# Side-chain changes in a nanobody designed against HypA

The target was the bacterial hydrogenase maturation factor HypA.

Target sequence: MHEMGIAQQLVTIALDAIPDDIENPRVEKMNLRIGKLAAVVAHSLSFCLEVITRNTPLEGAELIIDEVPVCLHCESCNHEWQTDTPAFGCPACKNGQVTMISGREIEISSIELADDQTIEK

Starting nanobody, numbered sequentially rather than by an antibody scheme: EVQLVESGGGVVQPGGSLRLSCAASGFTSRRYIMNWYRQAAGIERELIATIWSKGYTYYVDSVKGRFTISRDNSENTMYLQMNSLRAEDTGLYYCARLEYSGSFTLYWGQGTLVTVSS

Structure prediction before any mutation:
Amino acid sequence: MHEMGIAQQLVTIALDAIPDDIENPRVEKMNLRIGKLAAVVAHSLSFCLEVITRNTPLEGAELIIDEVPVCLHCESCNHEWQTDTPAFGCPACKNGQVTMISGREIEISSIELADDQTIEK
Amino acid sequence: EVQLVESGGGVVQPGGSLRLSCAASGFTSRRYIMNWYRQAAGIERELIATIWSKGYTYYVDSVKGRFTISRDNSENTMYLQMNSLRAEDTGLYYCARLEYSGSFTLYWGQGTLVTVSS
């Protein structure tokens, strides 16, 4: 259910991004940005996308998933670092207040149409 | 205030037909998904049909070829035409709208009961 709902949202955005003046559009690739902490199982999302895109311009499109690392920022010393886990103290100053600047993304970065067109989100 | 109101449920014999309606009011976004879900007693709600704002559709295998999702020209009313009904189609049918306006929000209708009795 979680991945099916996400797939429906992504398809909505992707279909809206196709220019209205293209007749019989065919999307060859969907480039996604998925944060490491987005709580999304990539193969489950891919399966849901395959199923719900049938009979749409997105049918058969290659799904390219860019996994976005968790990036943190220290508010005290402005240090930035990547981590494989969600919460740590600042490695430089040890006491800074830490905020997350990436790692929870669920978005389309671009779609690529037949005939070498690329459409940014 | 936004609202979804289902209608058209009732009692029908196996092999019969019904047409469900979902009247949507107060919605302003052109980016949306409209879904039909159904819920049999004691079972979780299942997605059965989808129509995107651009008119593309999706159906689960158990209803493909028998059910047709559509909408009127105003896009204010969505329909589910149900043909060749079977006992297993009995349940409470829900209209749902997933609307995008900076983020996605899910809205539900109240449900309409469909009974297929032999």

All structures and outcomes described here were computed predictions, and none was measured in the laboratory.

1. Between the F104Y mutant and the starting design, which served as the first baseline, the better predicted binder was the baseline. In CDR3, F104 had rested against the helical target residues Q9, T12 and I13. The mutant could not be placed reliably on the target, so a cost for burying the added hydroxyl could only be inferred.

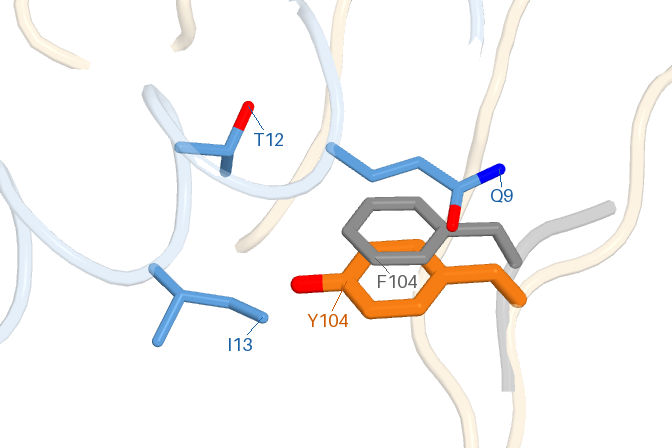
F104Y beside target Q9, T12 and I13, with the old side chain in gray, the new one in orange and target residues in blue. Only one of the repeated predictions is pictured each time, with dashes for its possible hydrogen bonds; a bond that most other predictions lack is treated as absent in the text.

2. When Y56L was assessed, it was predicted to underperform the baseline. The CDR2 tyrosine had spanned target L15, in a helix, and T56 and P57, in a loop. Leucine gave no dependable binding geometry, perhaps because a shorter, branched side chain could not cover the same surface.

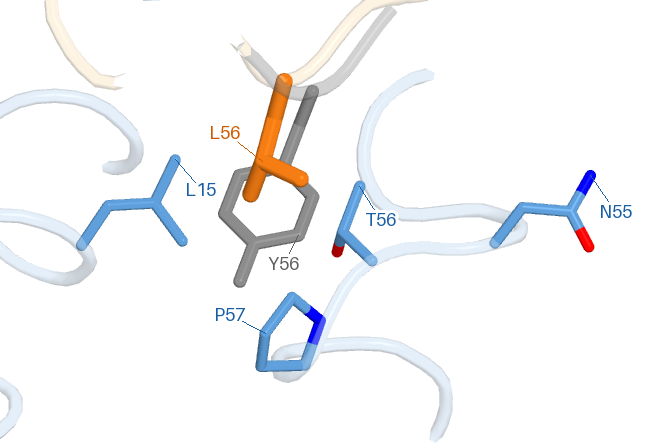
Y56L with target L15, N55, T56 and P57.

3. For Y100N, the prediction was weaker binding. The ring of Y100 in CDR3 had lain against target I13, a nonpolar contact that a small amide would probably replace poorly. How the mutant would sit on the target remained uncertain.

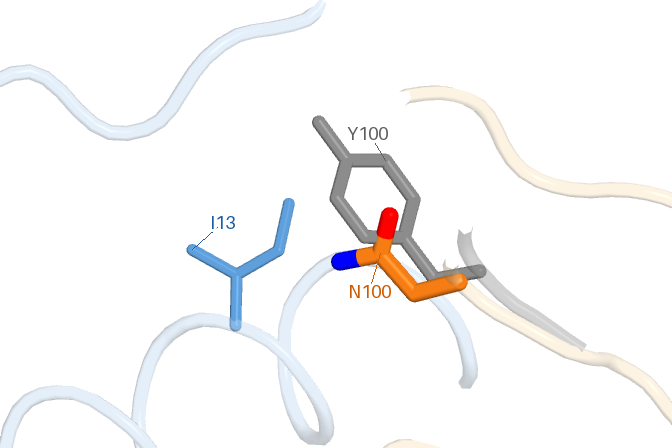
Y100N next to target I13.

4. The predicted affinity of R31L was far higher than that of the baseline. In CDR1, R31 had touched target D16 and formed a salt bridge with it, whereas leucine kept the contact without the charge. The ion pair may have been worth less than the fit of a compact, nonpolar side chain against the helix. This mutant became the baseline.

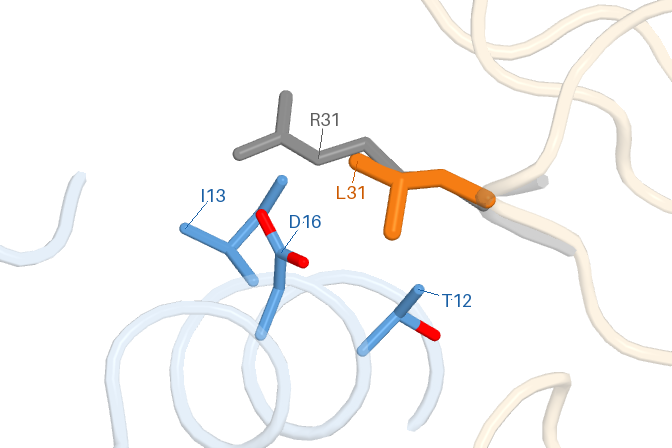
R31L with target T12, I13 and D16.

5. Introducing F104Y into the new baseline sharply decreased its predicted affinity. Phenylalanine had still contacted target Q9, T12 and I13, and tyrosine again left the complex poorly defined. L31 had therefore not made the hydroxyl tolerable.

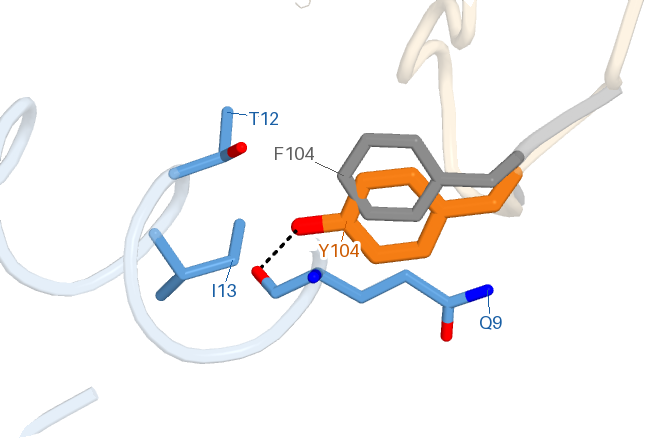
F104Y shown against target Q9, T12 and I13.

6. F104A was classed as strongly affinity-reducing in the predictions. Alanine removed the ring that had covered target Q9, T12 and I13, and no trustworthy arrangement emerged. This baseline seemed to need more than a methyl group at that position.

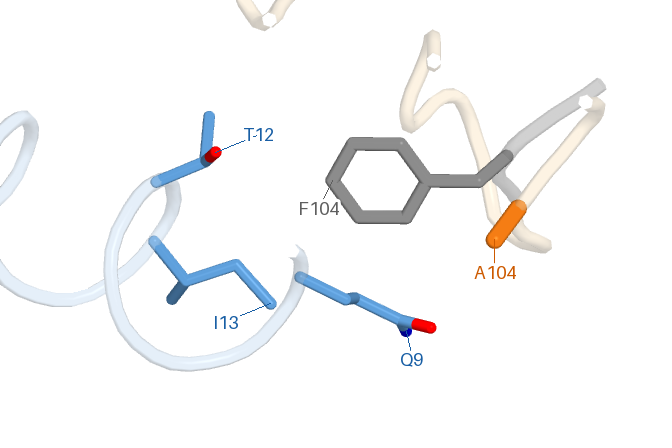
F104A with target Q9, T12 and I13.

7. Of the baseline and the L106T mutant, the better predicted binder was the mutant. Neither leucine nor threonine at this CDR3 position made a persistent contact with the target, so the contacts did not explain the gain. L106T joined R31L in the baseline.

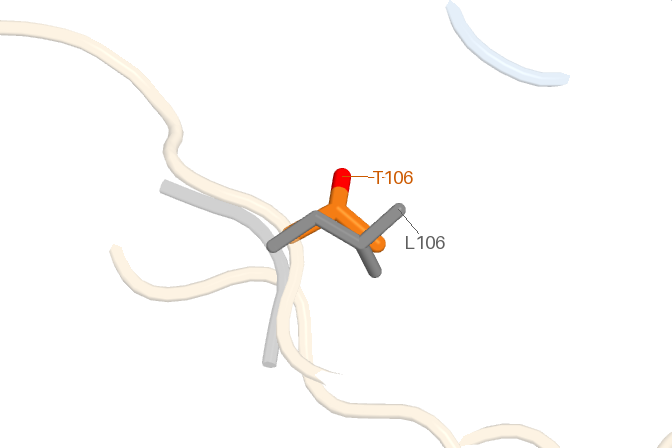
L106T, with no target residue near enough to be drawn.

8. On assessment, W52F was predicted to perform like the baseline, and it was not adopted. In CDR2, W52 had nestled against target V11, T12, L15 and I52, with hydrogen bonds to T12 and the Q8 backbone. Phenylalanine contacted target Q8, V11, L15 and I52 without those bonds, and binder Y100 lost touch with target I13. Aromatic packing thus appeared to matter more here than hydrogen bonding.

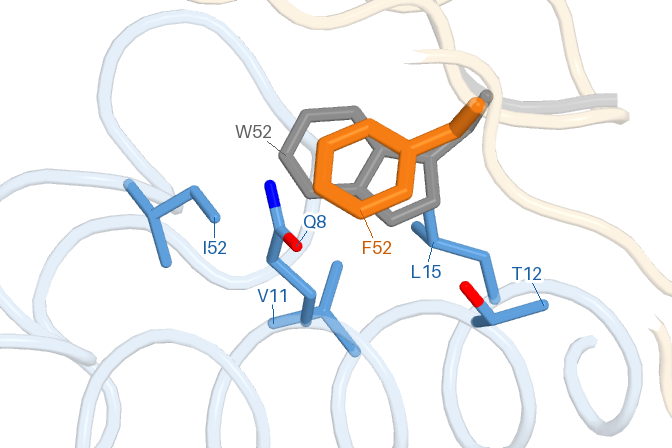
W52F among target Q8, V11, T12, L15 and I52.

9. For F104Y on the R31L+L106T baseline, the prediction was much weaker binding. Tyrosine kept the contacts with target Q9 and T12 and formed a hydrogen bond to the Q9 backbone, but lost I13. Binder K64 also came close to the like-charged target R54. The new bond apparently failed to offset the altered fit and possible repulsion.

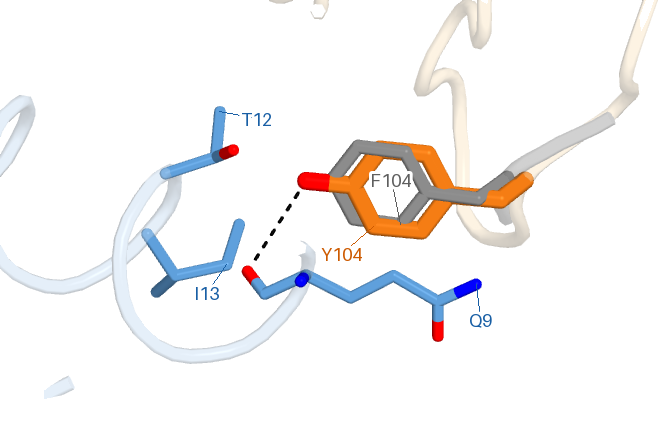
F104Y alongside target Q9, T12 and I13.

10. The computed affinity of K54Y was far lower than that of the baseline. K54 in CDR2 had leaned on target L15 while forming a salt bridge with the target loop residue D20. Tyrosine offered a packing surface but no positive charge, and the mutant had no well-defined position on the target.

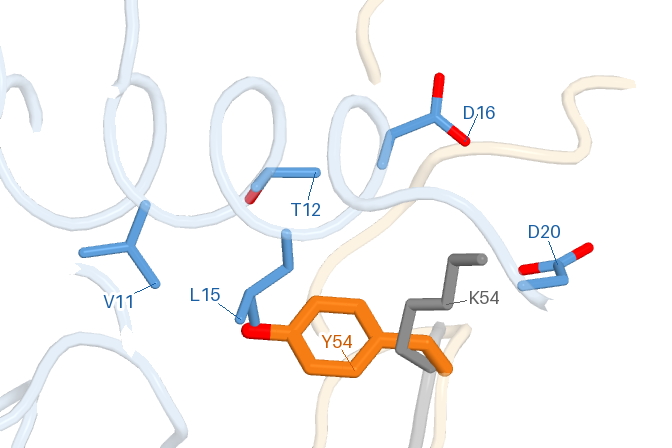
K54Y laid onto the earlier design's pose, with target V11, T12, L15, D16 and D20.

11. Introducing K54S greatly decreased predicted affinity. Serine had neither the charge to pair with target D20 nor the aliphatic stem that had met L15, and no reliable complex was obtained. Since both a large and a small neutral residue fared badly, the salt bridge probably mattered.

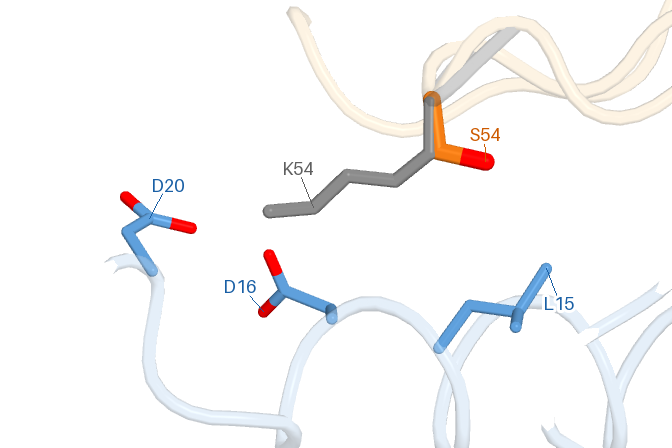
K54S superimposed on the earlier design's pose, with target L15, D16 and D20.

12. The predictions marked W52R as strongly affinity-reducing. The mutant's placement was uncertain, but a flexible, charged side chain would be expected to suit the nonpolar patch of target V11, L15 and I52 much less well than the indole had.

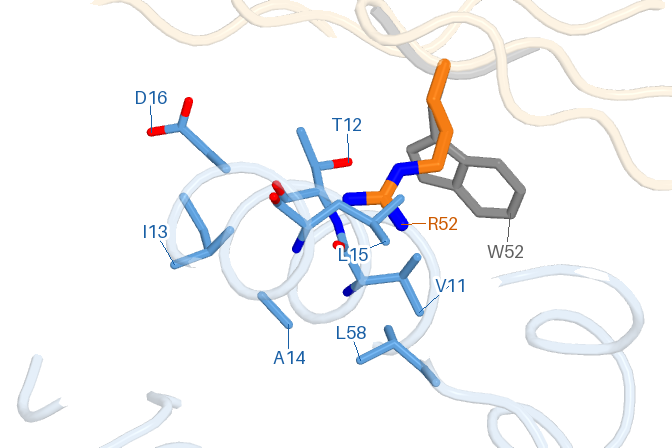
W52R laid onto the earlier design's pose, with target residues including V11, T12, L15 and D16.

13. Between W52S and the baseline, the better predicted binder was by far the baseline. Serine removed the ring that had covered target V11, T12, L15 and I52, and no convincing binding mode remained. Together with the phenylalanine and arginine mutants, this suggested a need for a large hydrophobic surface.

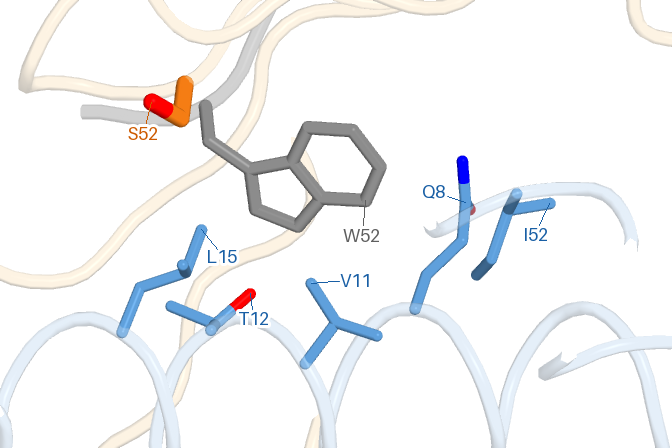
W52S overlaid on the earlier design's pose, with target Q8, V11, T12, L15 and I52.

14. When T50F was assessed, it was predicted to outperform the baseline. The CDR2 threonine had hydrogen-bonded to target Q8, whereas phenylalanine lay against both Q8 and I52. Binder L98 also gained a contact with target Q9. The broader packing plausibly outweighed the lost bond, and T50F was carried into the baseline.

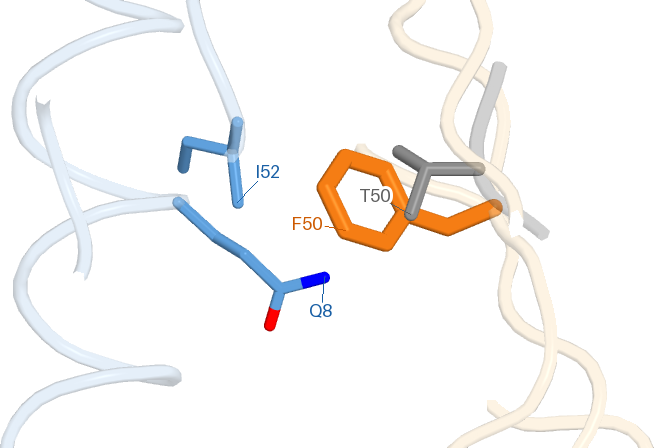
T50F with target Q8 and I52.

15. For R30K, the expectation was about the same binding as the baseline, which was retained. R30 in CDR1 had formed a salt bridge with target D16, while lysine made no lasting target contact. As at position 31, an ion pair with D16 appeared dispensable.

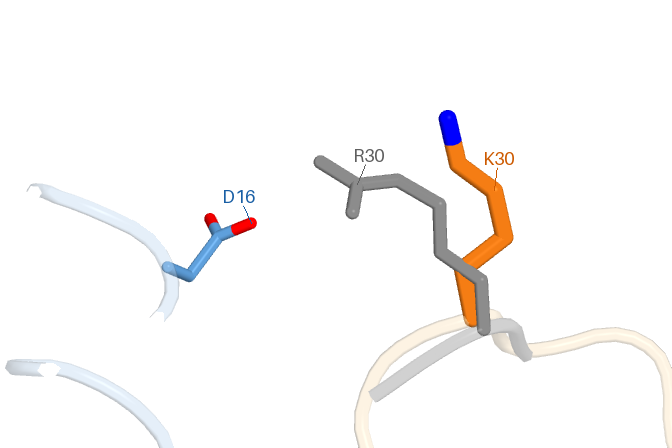
R30K shown with target D16.

16. The modelled affinity of Y58A was lower than that of the baseline. In CDR2, Y58 had covered target V51 and I52, but alanine reached only I52. Binder F50 lost its contact with target Q8, and binder W52 lost its hydrogen bonds to T12 and the Q8 backbone. In exchange, binder K54 hydrogen-bonded to the target L15 backbone, binder D61 formed a salt bridge with target R54, and binder L98 met target Q8. The interface seemed to have shifted without making up for the missing ring.

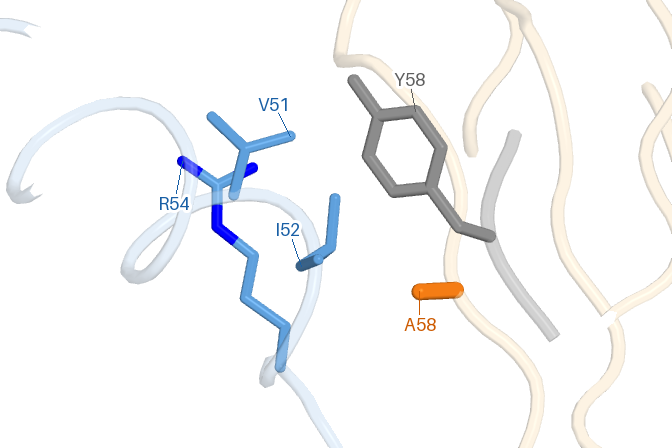
Y58A with target V51, I52 and R54.

17. Introducing F104T left predicted affinity essentially unchanged, and the baseline was kept. Threonine only grazed target Q9, where phenylalanine had covered Q9, T12 and I13. Binder Y100 moved from target I13 to Q9 and T12, and binder L98 lost Q9. Y100 may have filled in for the absent ring. However, this baseline carried F50, unlike those used for F104A and F104Y, so the tolerance could not be credited to threonine alone.

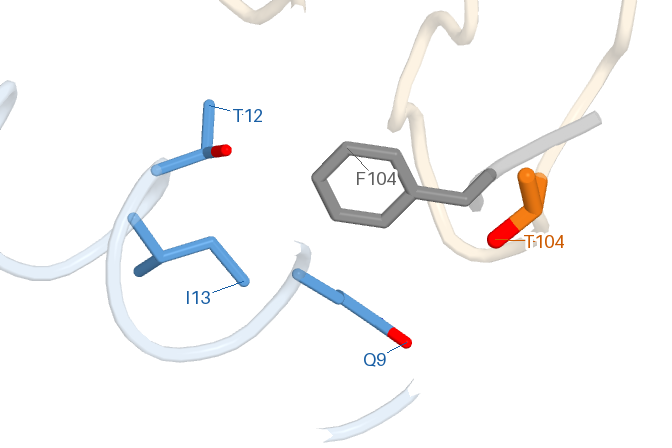
F104T with target Q9, T12 and I13.

The best design overall carried R31L+T50F+L106T. It was predicted to bind far better than the starting nanobody, and its interface was modelled with confidence.

Final sequence: EVQLVESGGGVVQPGGSLRLSCAASGFTSRLYIMNWYRQAAGIERELIAFIWSKGYTYYVDSVKGRFTISRDNSENTMYLQMNSLRAEDTGLYYCARLEYSGSFTTYWGQGTLVTVSS

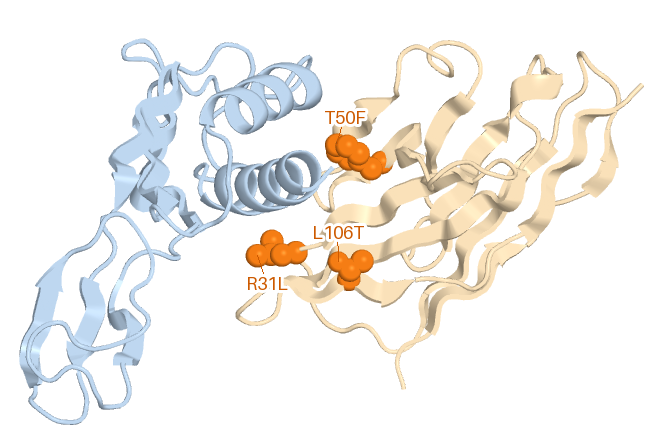
The whole final complex, with the target in pale blue, the binder in pale orange and the side chains that differ from the start as orange spheres.

Taken together, the predictions favored a binder that covered the helical surface of HypA from Q8 to D16, along with V51 and I52, mainly with hydrophobic side chains. CDR2 carried much of this interface. The preferred residues there were phenylalanine at 50, tryptophan or phenylalanine at 52, tyrosines at 56 and 58, and lysine at 54 to pair with target D20. Elsewhere in the binder, leucine was favored over arginine at 31, tyrosine over asparagine at 100, and threonine over leucine at the noncontacting position 106. Phenylalanine suited position 104, although threonine matched it in the design containing F50.

The predictions argued against tyrosine or alanine at binder position 104, arginine or serine at 52, removing the charge at 54, and replacing the rings at 56, 58 or 100 with smaller residues. Polar contacts were best judged individually: the salt bridge to target D20 appeared worth preserving, whereas a salt bridge to D16 or a hydrogen bond to Q8 could be given up where good packing remained.